# Mutating a nanobody against a plasmid stabilization protein

The target was a plasmid stabilization protein from Planctomycetota, possibly a single domain of it.

Target sequence: MTYTVVWKPAAEDELARMWTDAADRAAVTAAANDIDRLLGSSPHDQGESRSGAVRVMFLHPLGVFFHTEDEDRIVSVLRVWRVT

Starting nanobody, numbered sequentially along the chain: QVQLQESGGGLVQAGGSLRLSCAASGRTSSITRMGWFRQAPGKEREFVAAISVLFGFTNYADSVKGRFTISRDNAKNTVYLQMNSLKPEDTAVYYCAARALGDPEDYYRYWGQGTQVTVSS

A model of the two together, with the target as the first chain:
């Protein structure tokens, strides 16, 4: 069963600013779309646990913090940043 | 300043389809998300669908999932709402809305004037 992936406004804004300044825009876009797809299909197979229900995953050149609500089948992308 | 103009509304029989369009003009470079809301007589305005302008991420209200599809044409600054399997309950004025970079969660800064969709049984 699939999850609904919700990119929080703060994460969306971080991604937009990052994309605007990127020399590698295609890589940023591809990573963002891959994260969205992976979190929608198998969020528990992604990343590592942090504190509480928050997990971190990396998919070059991006990192994200996300939170999964299994009862509602929702994954929230909370933050996005560039990984060197 | 951003202006939004909806089109494509009309009268359709239940089970039918319509495609709404929303063209954005003005200073659109700050727009991060565009979407559709609807309001039936005597009811509160409700979210229908939205799309990320740069990345194409989509969200839908549960009531329209599987029947409605939002898409965009960034070259024309236009978003579309393909509405299939229409029901009388979908009857409403449909509004296009846009969120600008830095706006609060669930806040849409710009709104169109609306287009009527009427679904007869």

All structures and binding outcomes here are computed predictions, not laboratory measurements.

## Round 1: L101I + E105D

These CDR3 mutations were predicted to boost binding, and the variant became the baseline. Like the leucine before it, binder I101 lay against D13 and R17 on a target helix. The shorter D105 still touched target P9 but lost the glutamate's salt bridge to target K8. The contacts do not explain the gain, and neither mutation can be credited alone.

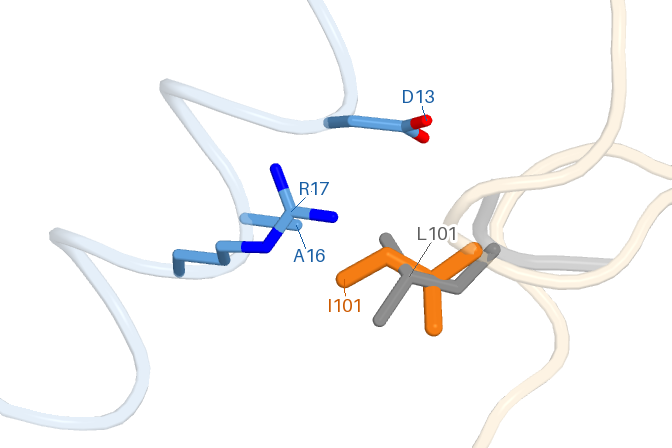
L101I near target D13, A16 and R17, with the old side chain in gray, the new one in orange and target residues in blue. Here and below, any dashes link polar atoms that lie close in one sampled model; a bond that most other predictions lack is treated as absent in the text.

## Round 2: V53I + D105W

This pair was computed to be highly unfavorable, and the baseline stood. Binder V53, in CDR2, had made no consistent target contact, while D105 had rested on target P9. The variant could not be placed reliably on the target. A bulky tryptophan may have crowded the proline, although the isoleucine could also have disturbed CDR2.

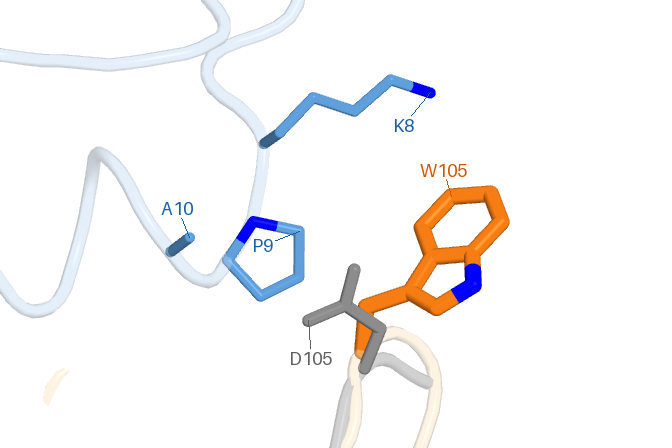
D105W beside target K8, P9 and A10.

## Round 3: L54F + T58Y

Together, these CDR2 mutations were predicted to diminish binding sharply and were dropped. Binder L54 had nestled against target A16 and W19, and T58 had only grazed V5 on a target strand. Both replacements added aromatic bulk, but without a trustworthy model of the complex, the loss could not be traced to either.

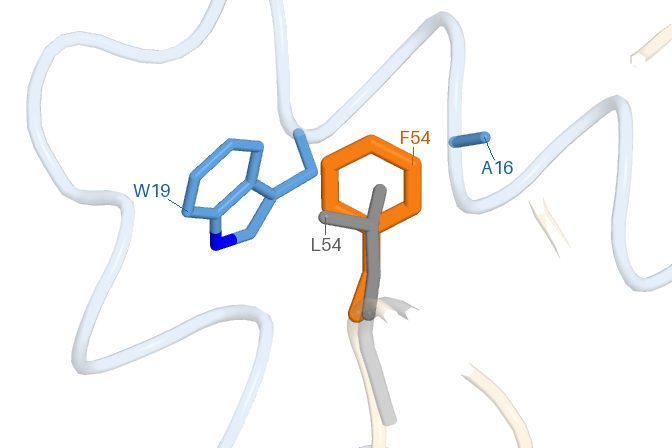
L54F next to target A16 and W19.

## Round 4: R99I + D105G

The computed effect was strongly unfavorable, so neither mutation was kept. Binder R99, in CDR3, had formed a salt bridge with target D13 and, like D105, leaned on target P9. Isoleucine cannot pair with a charge, and glycine has no side chain to offer, which may explain why no dependable binding arrangement emerged.

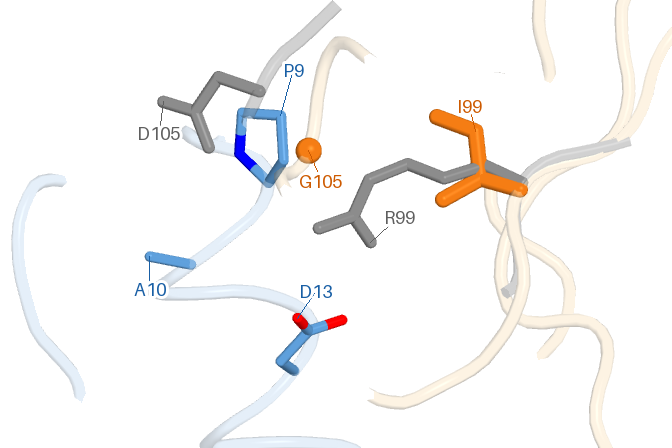
D105G and R99I, overlaid on the earlier design's pose, with target P9, A10 and D13.

## Round 5: F57Y + G102S

These mutations were predicted to diminish binding greatly, leaving the baseline unchanged. Binder F57, in CDR2, had sat among target W7, L15, A32 and D36, and G102, in CDR3, had made a backbone hydrogen bond to target D13. The variant's placement was uncertain. Burying a tyrosine hydroxyl may have been costly, or serine may have strained a backbone shape suited to glycine.

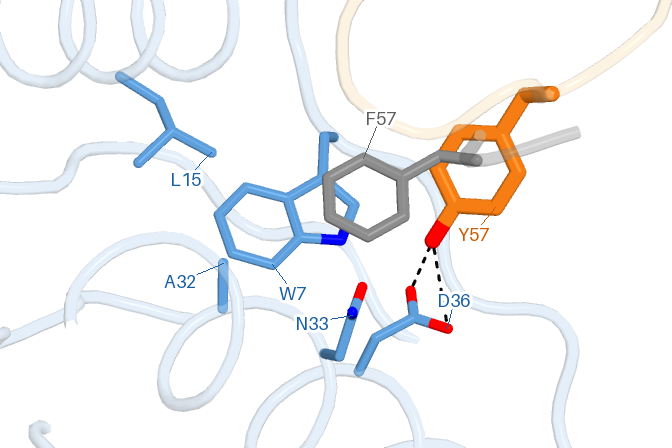
F57Y among target W7, L15, A32, N33 and D36.

## Round 6: L54V + F55Y

This CDR2 pair was computed to be very unfavorable and was discarded. The nanobody shifted on the target. Binder V54 kept the leucine's contacts with target A16 and W19, adding L15 and a backbone hydrogen bond to T29. Binder Y55 met target W7, L15 and A32, whereas phenylalanine had met L15, A16 and W19.

Elsewhere, binder T32 and R99 gained contact with target E12, but binder F57 left target L15, R99 left target P9, and R33 lost its hydrogen bond to the target W7 backbone. Binder D105 also approached the like-charged target E12. The new contacts apparently could not offset the disruption.

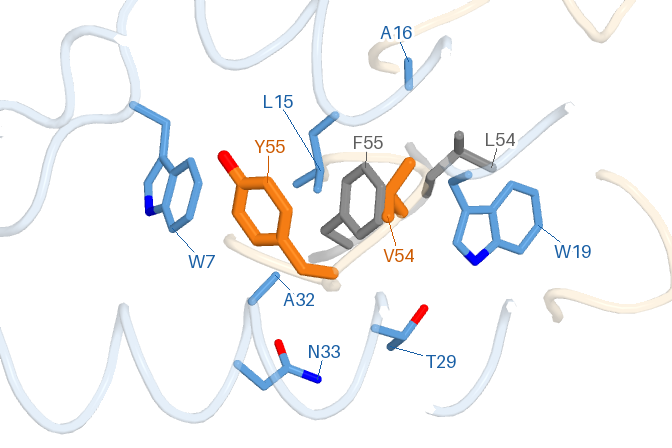
F55Y and L54V with target W7, L15, A16, W19, T29, A32 and N33.

## Round 7: S30D

S30D was computed to be roughly neutral, and the baseline was retained. Neither serine nor aspartate at this CDR1 position engaged the target consistently, so the added charge probably faced solvent.

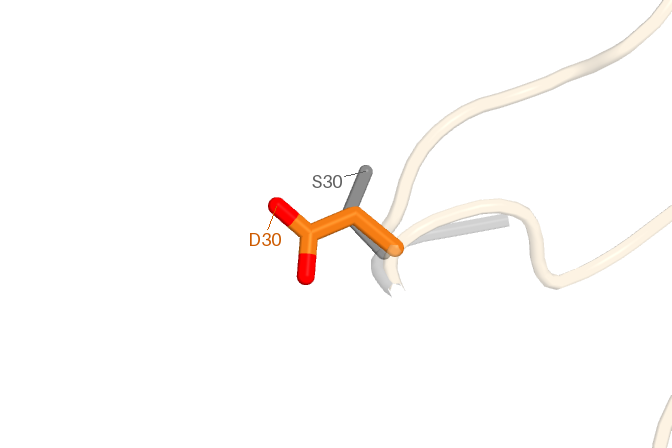
S30D, with no target residue close enough to be drawn.

## Round 8: T32M + D105H

The combination was predicted to diminish binding severely and was rejected. Binder T32, in CDR1, had only brushed target E12, D13 and A16; methionine pressed against E12 and A16. Binder H105 stayed on target P9. However, binder R99 lost target P9, I101 lost target D13, and R33 lost its hydrogen bond to the target W7 backbone. The larger side chains may have displaced their neighbors.

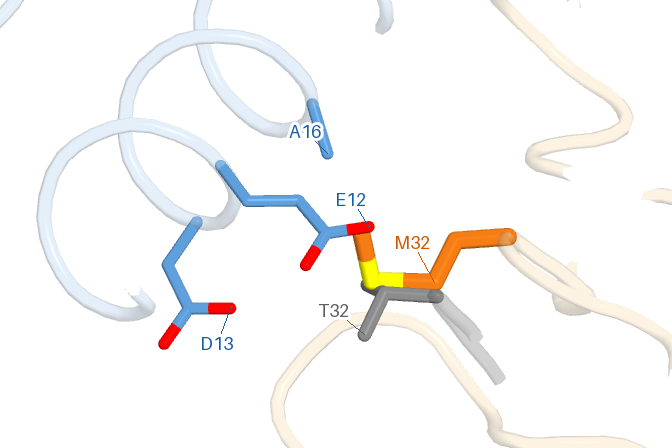
T32M beside target E12, D13 and A16.

## Round 9: D106N

This CDR3 mutation was computed to be unfavorable, so the aspartate stayed. Both residues only skimmed target P9, leaving the loss unexplained by direct contacts. The negative charge may have helped to organize the binder's own loop.

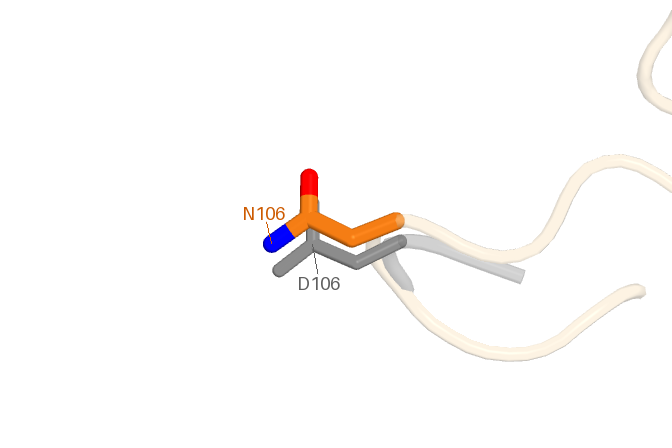
D106N, with no target residue near enough to appear.

## Round 10: T32I

On its own, T32I was predicted to boost binding and was carried forward. Where threonine had made glancing contact, binder I32 settled against target E12 and D13. Binder R33 gained packing with target E12 while losing its hydrogen bond to the target W7 backbone, and binder F55 traded target A16 for T29 and A32.

Isoleucine keeps threonine's branched shape without the hydroxyl. It plausibly fitted better against the carbon portions of the acidic side chains, a reminder that charged residues also offer nonpolar surface.

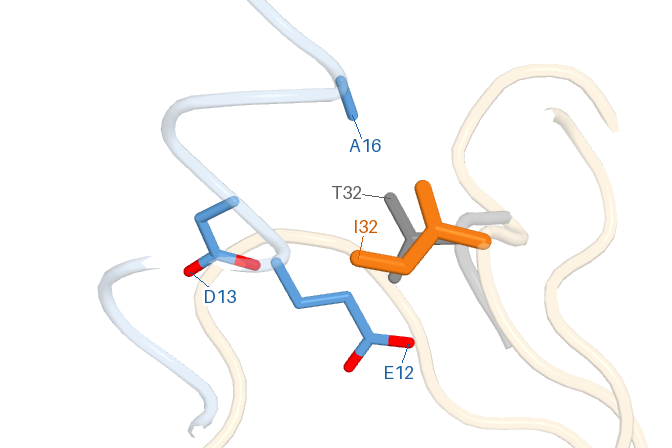
T32I alongside target E12, D13 and A16.

## Round 11: S30D

Repeated on the new baseline, S30D was again predicted to leave binding about the same and was not adopted. Binder position 30 still had no lasting target contact with either side chain.

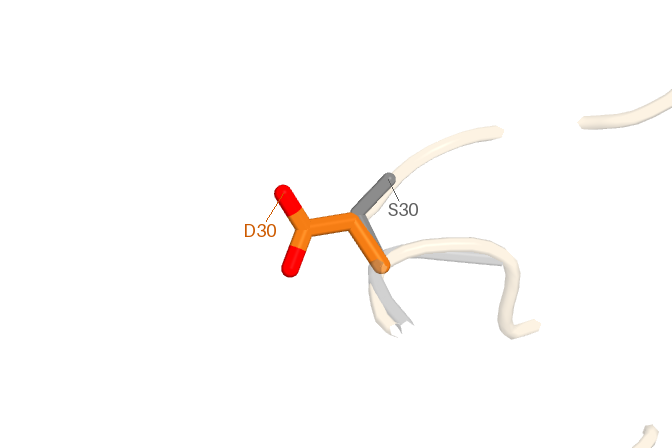
S30D, with no target residue within drawing range.

## Round 12: F57G + I101W

A large predicted drop in binding ruled out this pair. Binder F57 had contacted target W7, L15, A32, N33 and D36, and I101 had lain along target D13 and R17. No credible complex was obtained. Glycine probably left a gap where the ring had been, while tryptophan may have been too large beside the helix.

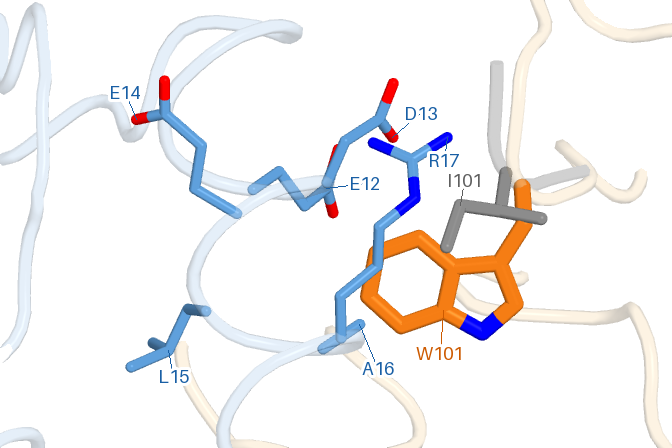
I101W, overlaid on the earlier design's pose, with target residues E12 through R17.

## Round 13: I31V + I32V

Shortening these two CDR1 side chains was computed to be favorable, and the variant became the baseline. Binder position 31 had no stable target contact before or after. Binder V32 kept the isoleucine's contact with target E12 but gave up D13. The contacts reveal no clear cause; either valine might have helped the loop sit more comfortably.

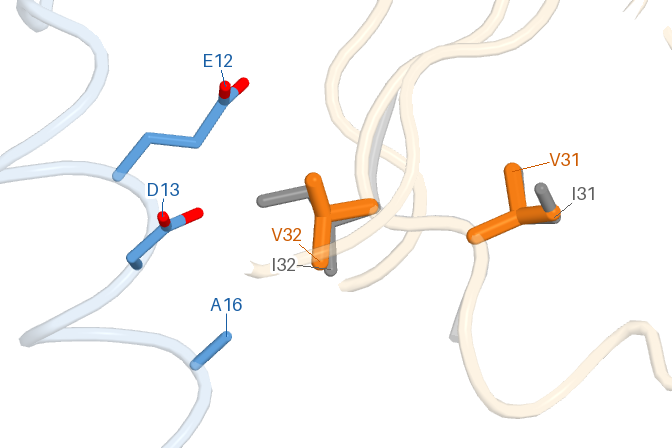
I32V and I31V, shown with target E12, D13 and A16.

## Round 14: F57W + R99P

These mutations were predicted to diminish binding steeply and were set aside. Binder F57 had fitted against target W7, A32, N33 and D36, while R99 touched target P9 and by now formed salt bridges with both E12 and D13. The variant's position remained unresolved. Proline removed the charge and restricted the backbone, and tryptophan may have overfilled the phenylalanine's site.

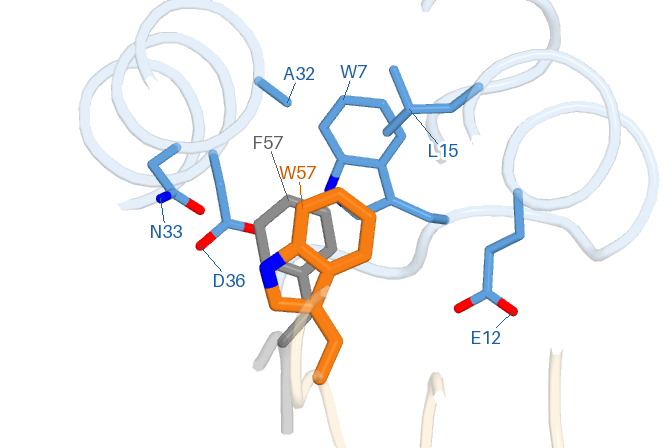
F57W among target W7, E12, L15, A32, N33 and D36.

## Round 15: L54Y

L54Y was computed to be unfavorable, and the baseline kept its leucine. Binder Y54 touched the same target residues, A16 and W19, so no lost contact explained the result. A flat ring with a polar tip may suit this nonpolar patch less well than leucine does.

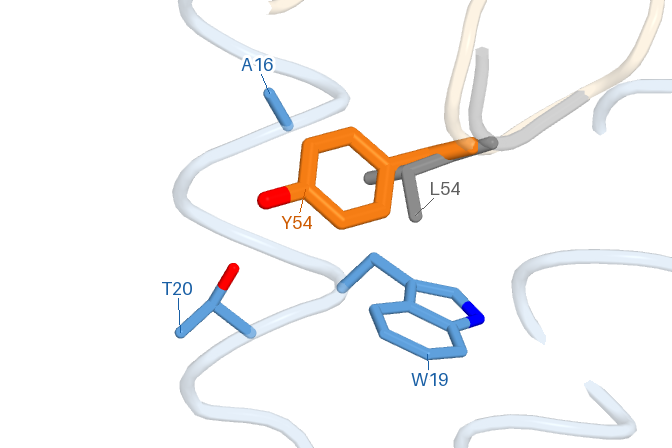
L54Y against target A16, W19 and T20.

## Round 16: F55I + N59L

This CDR2 pair was predicted to diminish binding substantially and was not retained. Binder F55 had touched target L15, W19, T29 and A32; isoleucine kept L15 and A32 but exchanged the others for W7 and N33. Binder F57 meanwhile lost target A32, N33 and D36, suggesting that the aromatic pair worked as a unit. Leucine at binder position 59 could not reproduce the asparagine's hydrogen bond to the target V5 backbone, another possible cost.

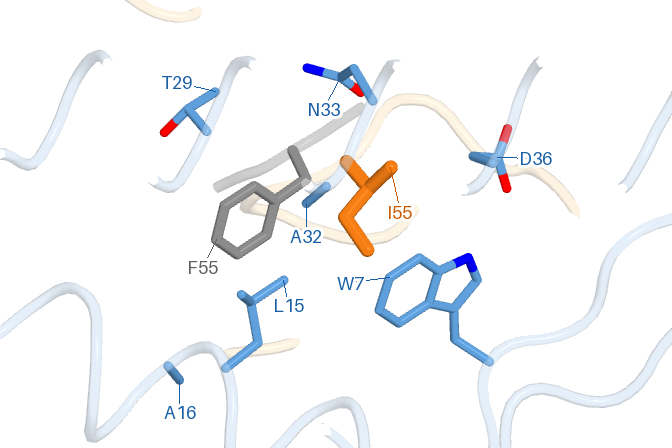
F55I with target W7, L15, A16, T29, A32, N33 and D36.

## Round 17: F57R + R99K

The pair was computed to be markedly unfavorable and was abandoned, with no reliable placement on the target. Arginine brought a charge to the site where binder F57 had met target W7, A32, N33 and D36. Lysine preserved the charge of binder R99, but may have lacked the broad tip needed to bridge target E12 and D13. Either could have been responsible.

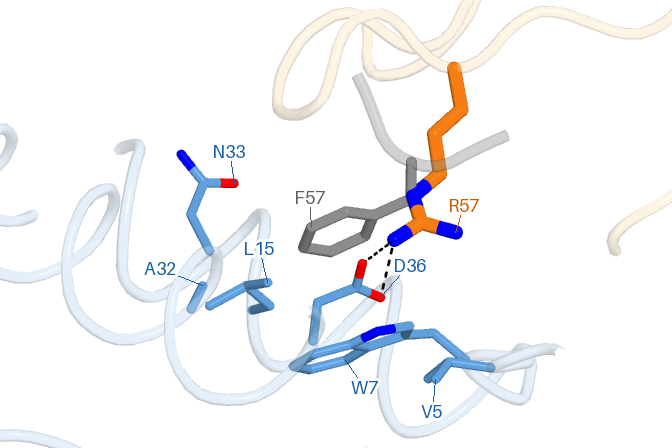
F57R among target V5, W7, L15, A32, N33 and D36.

## Round 18: I101T

I101T was predicted to make little difference to binding, so the baseline stood. Binder I101 had rested on target D13 and R17, whereas threonine only grazed D13. That packing apparently contributed little, or the more polar side chain compensated for its loss.

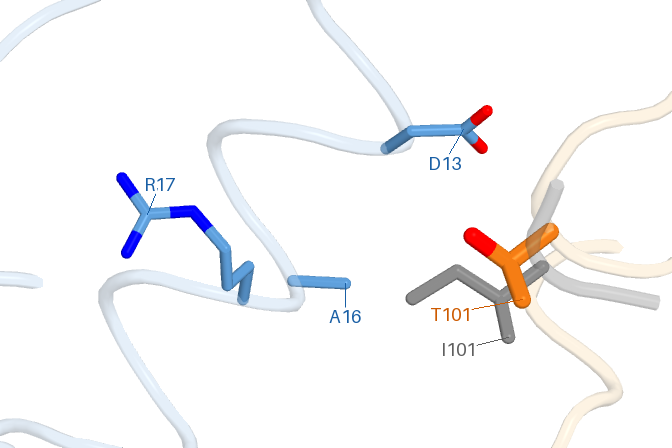
I101T near target D13, A16 and R17.

## The final design

The best design came from round 13 and carried I31V + T32V + L101I + E105D. It was predicted to bind far better than the starting nanobody, with a confidently modelled interface.

Final sequence: QVQLQESGGGLVQAGGSLRLSCAASGRTSSVVRMGWFRQAPGKEREFVAAISVLFGFTNYADSVKGRFTISRDNAKNTVYLQMNSLKPEDTAVYYCAARAIGDPDDYYRYWGQGTQVTVSS

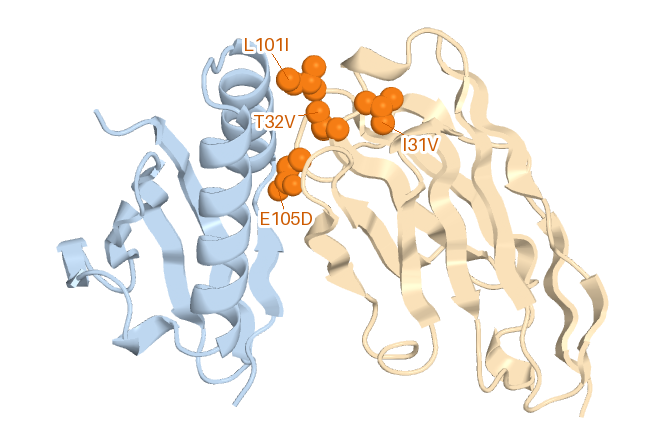
The final complex, with the target in pale blue, the binder in pale orange and side chains that differ from the start as orange spheres.

## What this target wants from a binder

The predictions favor a largely nonpolar CDR2: L54 against target A16 and W19, F55 against target L15, W19, T29 and A32, and F57 against target W7, A32, N33 and D36. Binder N59 adds a hydrogen bond to the target V5 backbone. At the target's acidic E12 and D13, they favor binder R33 and R99 for salt bridges, G102 for a backbone hydrogen bond, and a branched nonpolar residue, valine or isoleucine, at position 32. Near target P9, they favor aspartate at binder positions 105 and 106. Binder positions 30 and 101 look more forgiving, tolerating aspartate and threonine respectively.

The predictions argue against aromatic bulk at binder position 54 and against neutralizing D106. Every variant that replaced binder F55, F57, R99 or D105 also fared much worse, although each carried a second mutation, so the individual penalties remain uncertain. Overall, they favor preserving the aromatic pair and the arginines while making small changes in side-chain shape around them.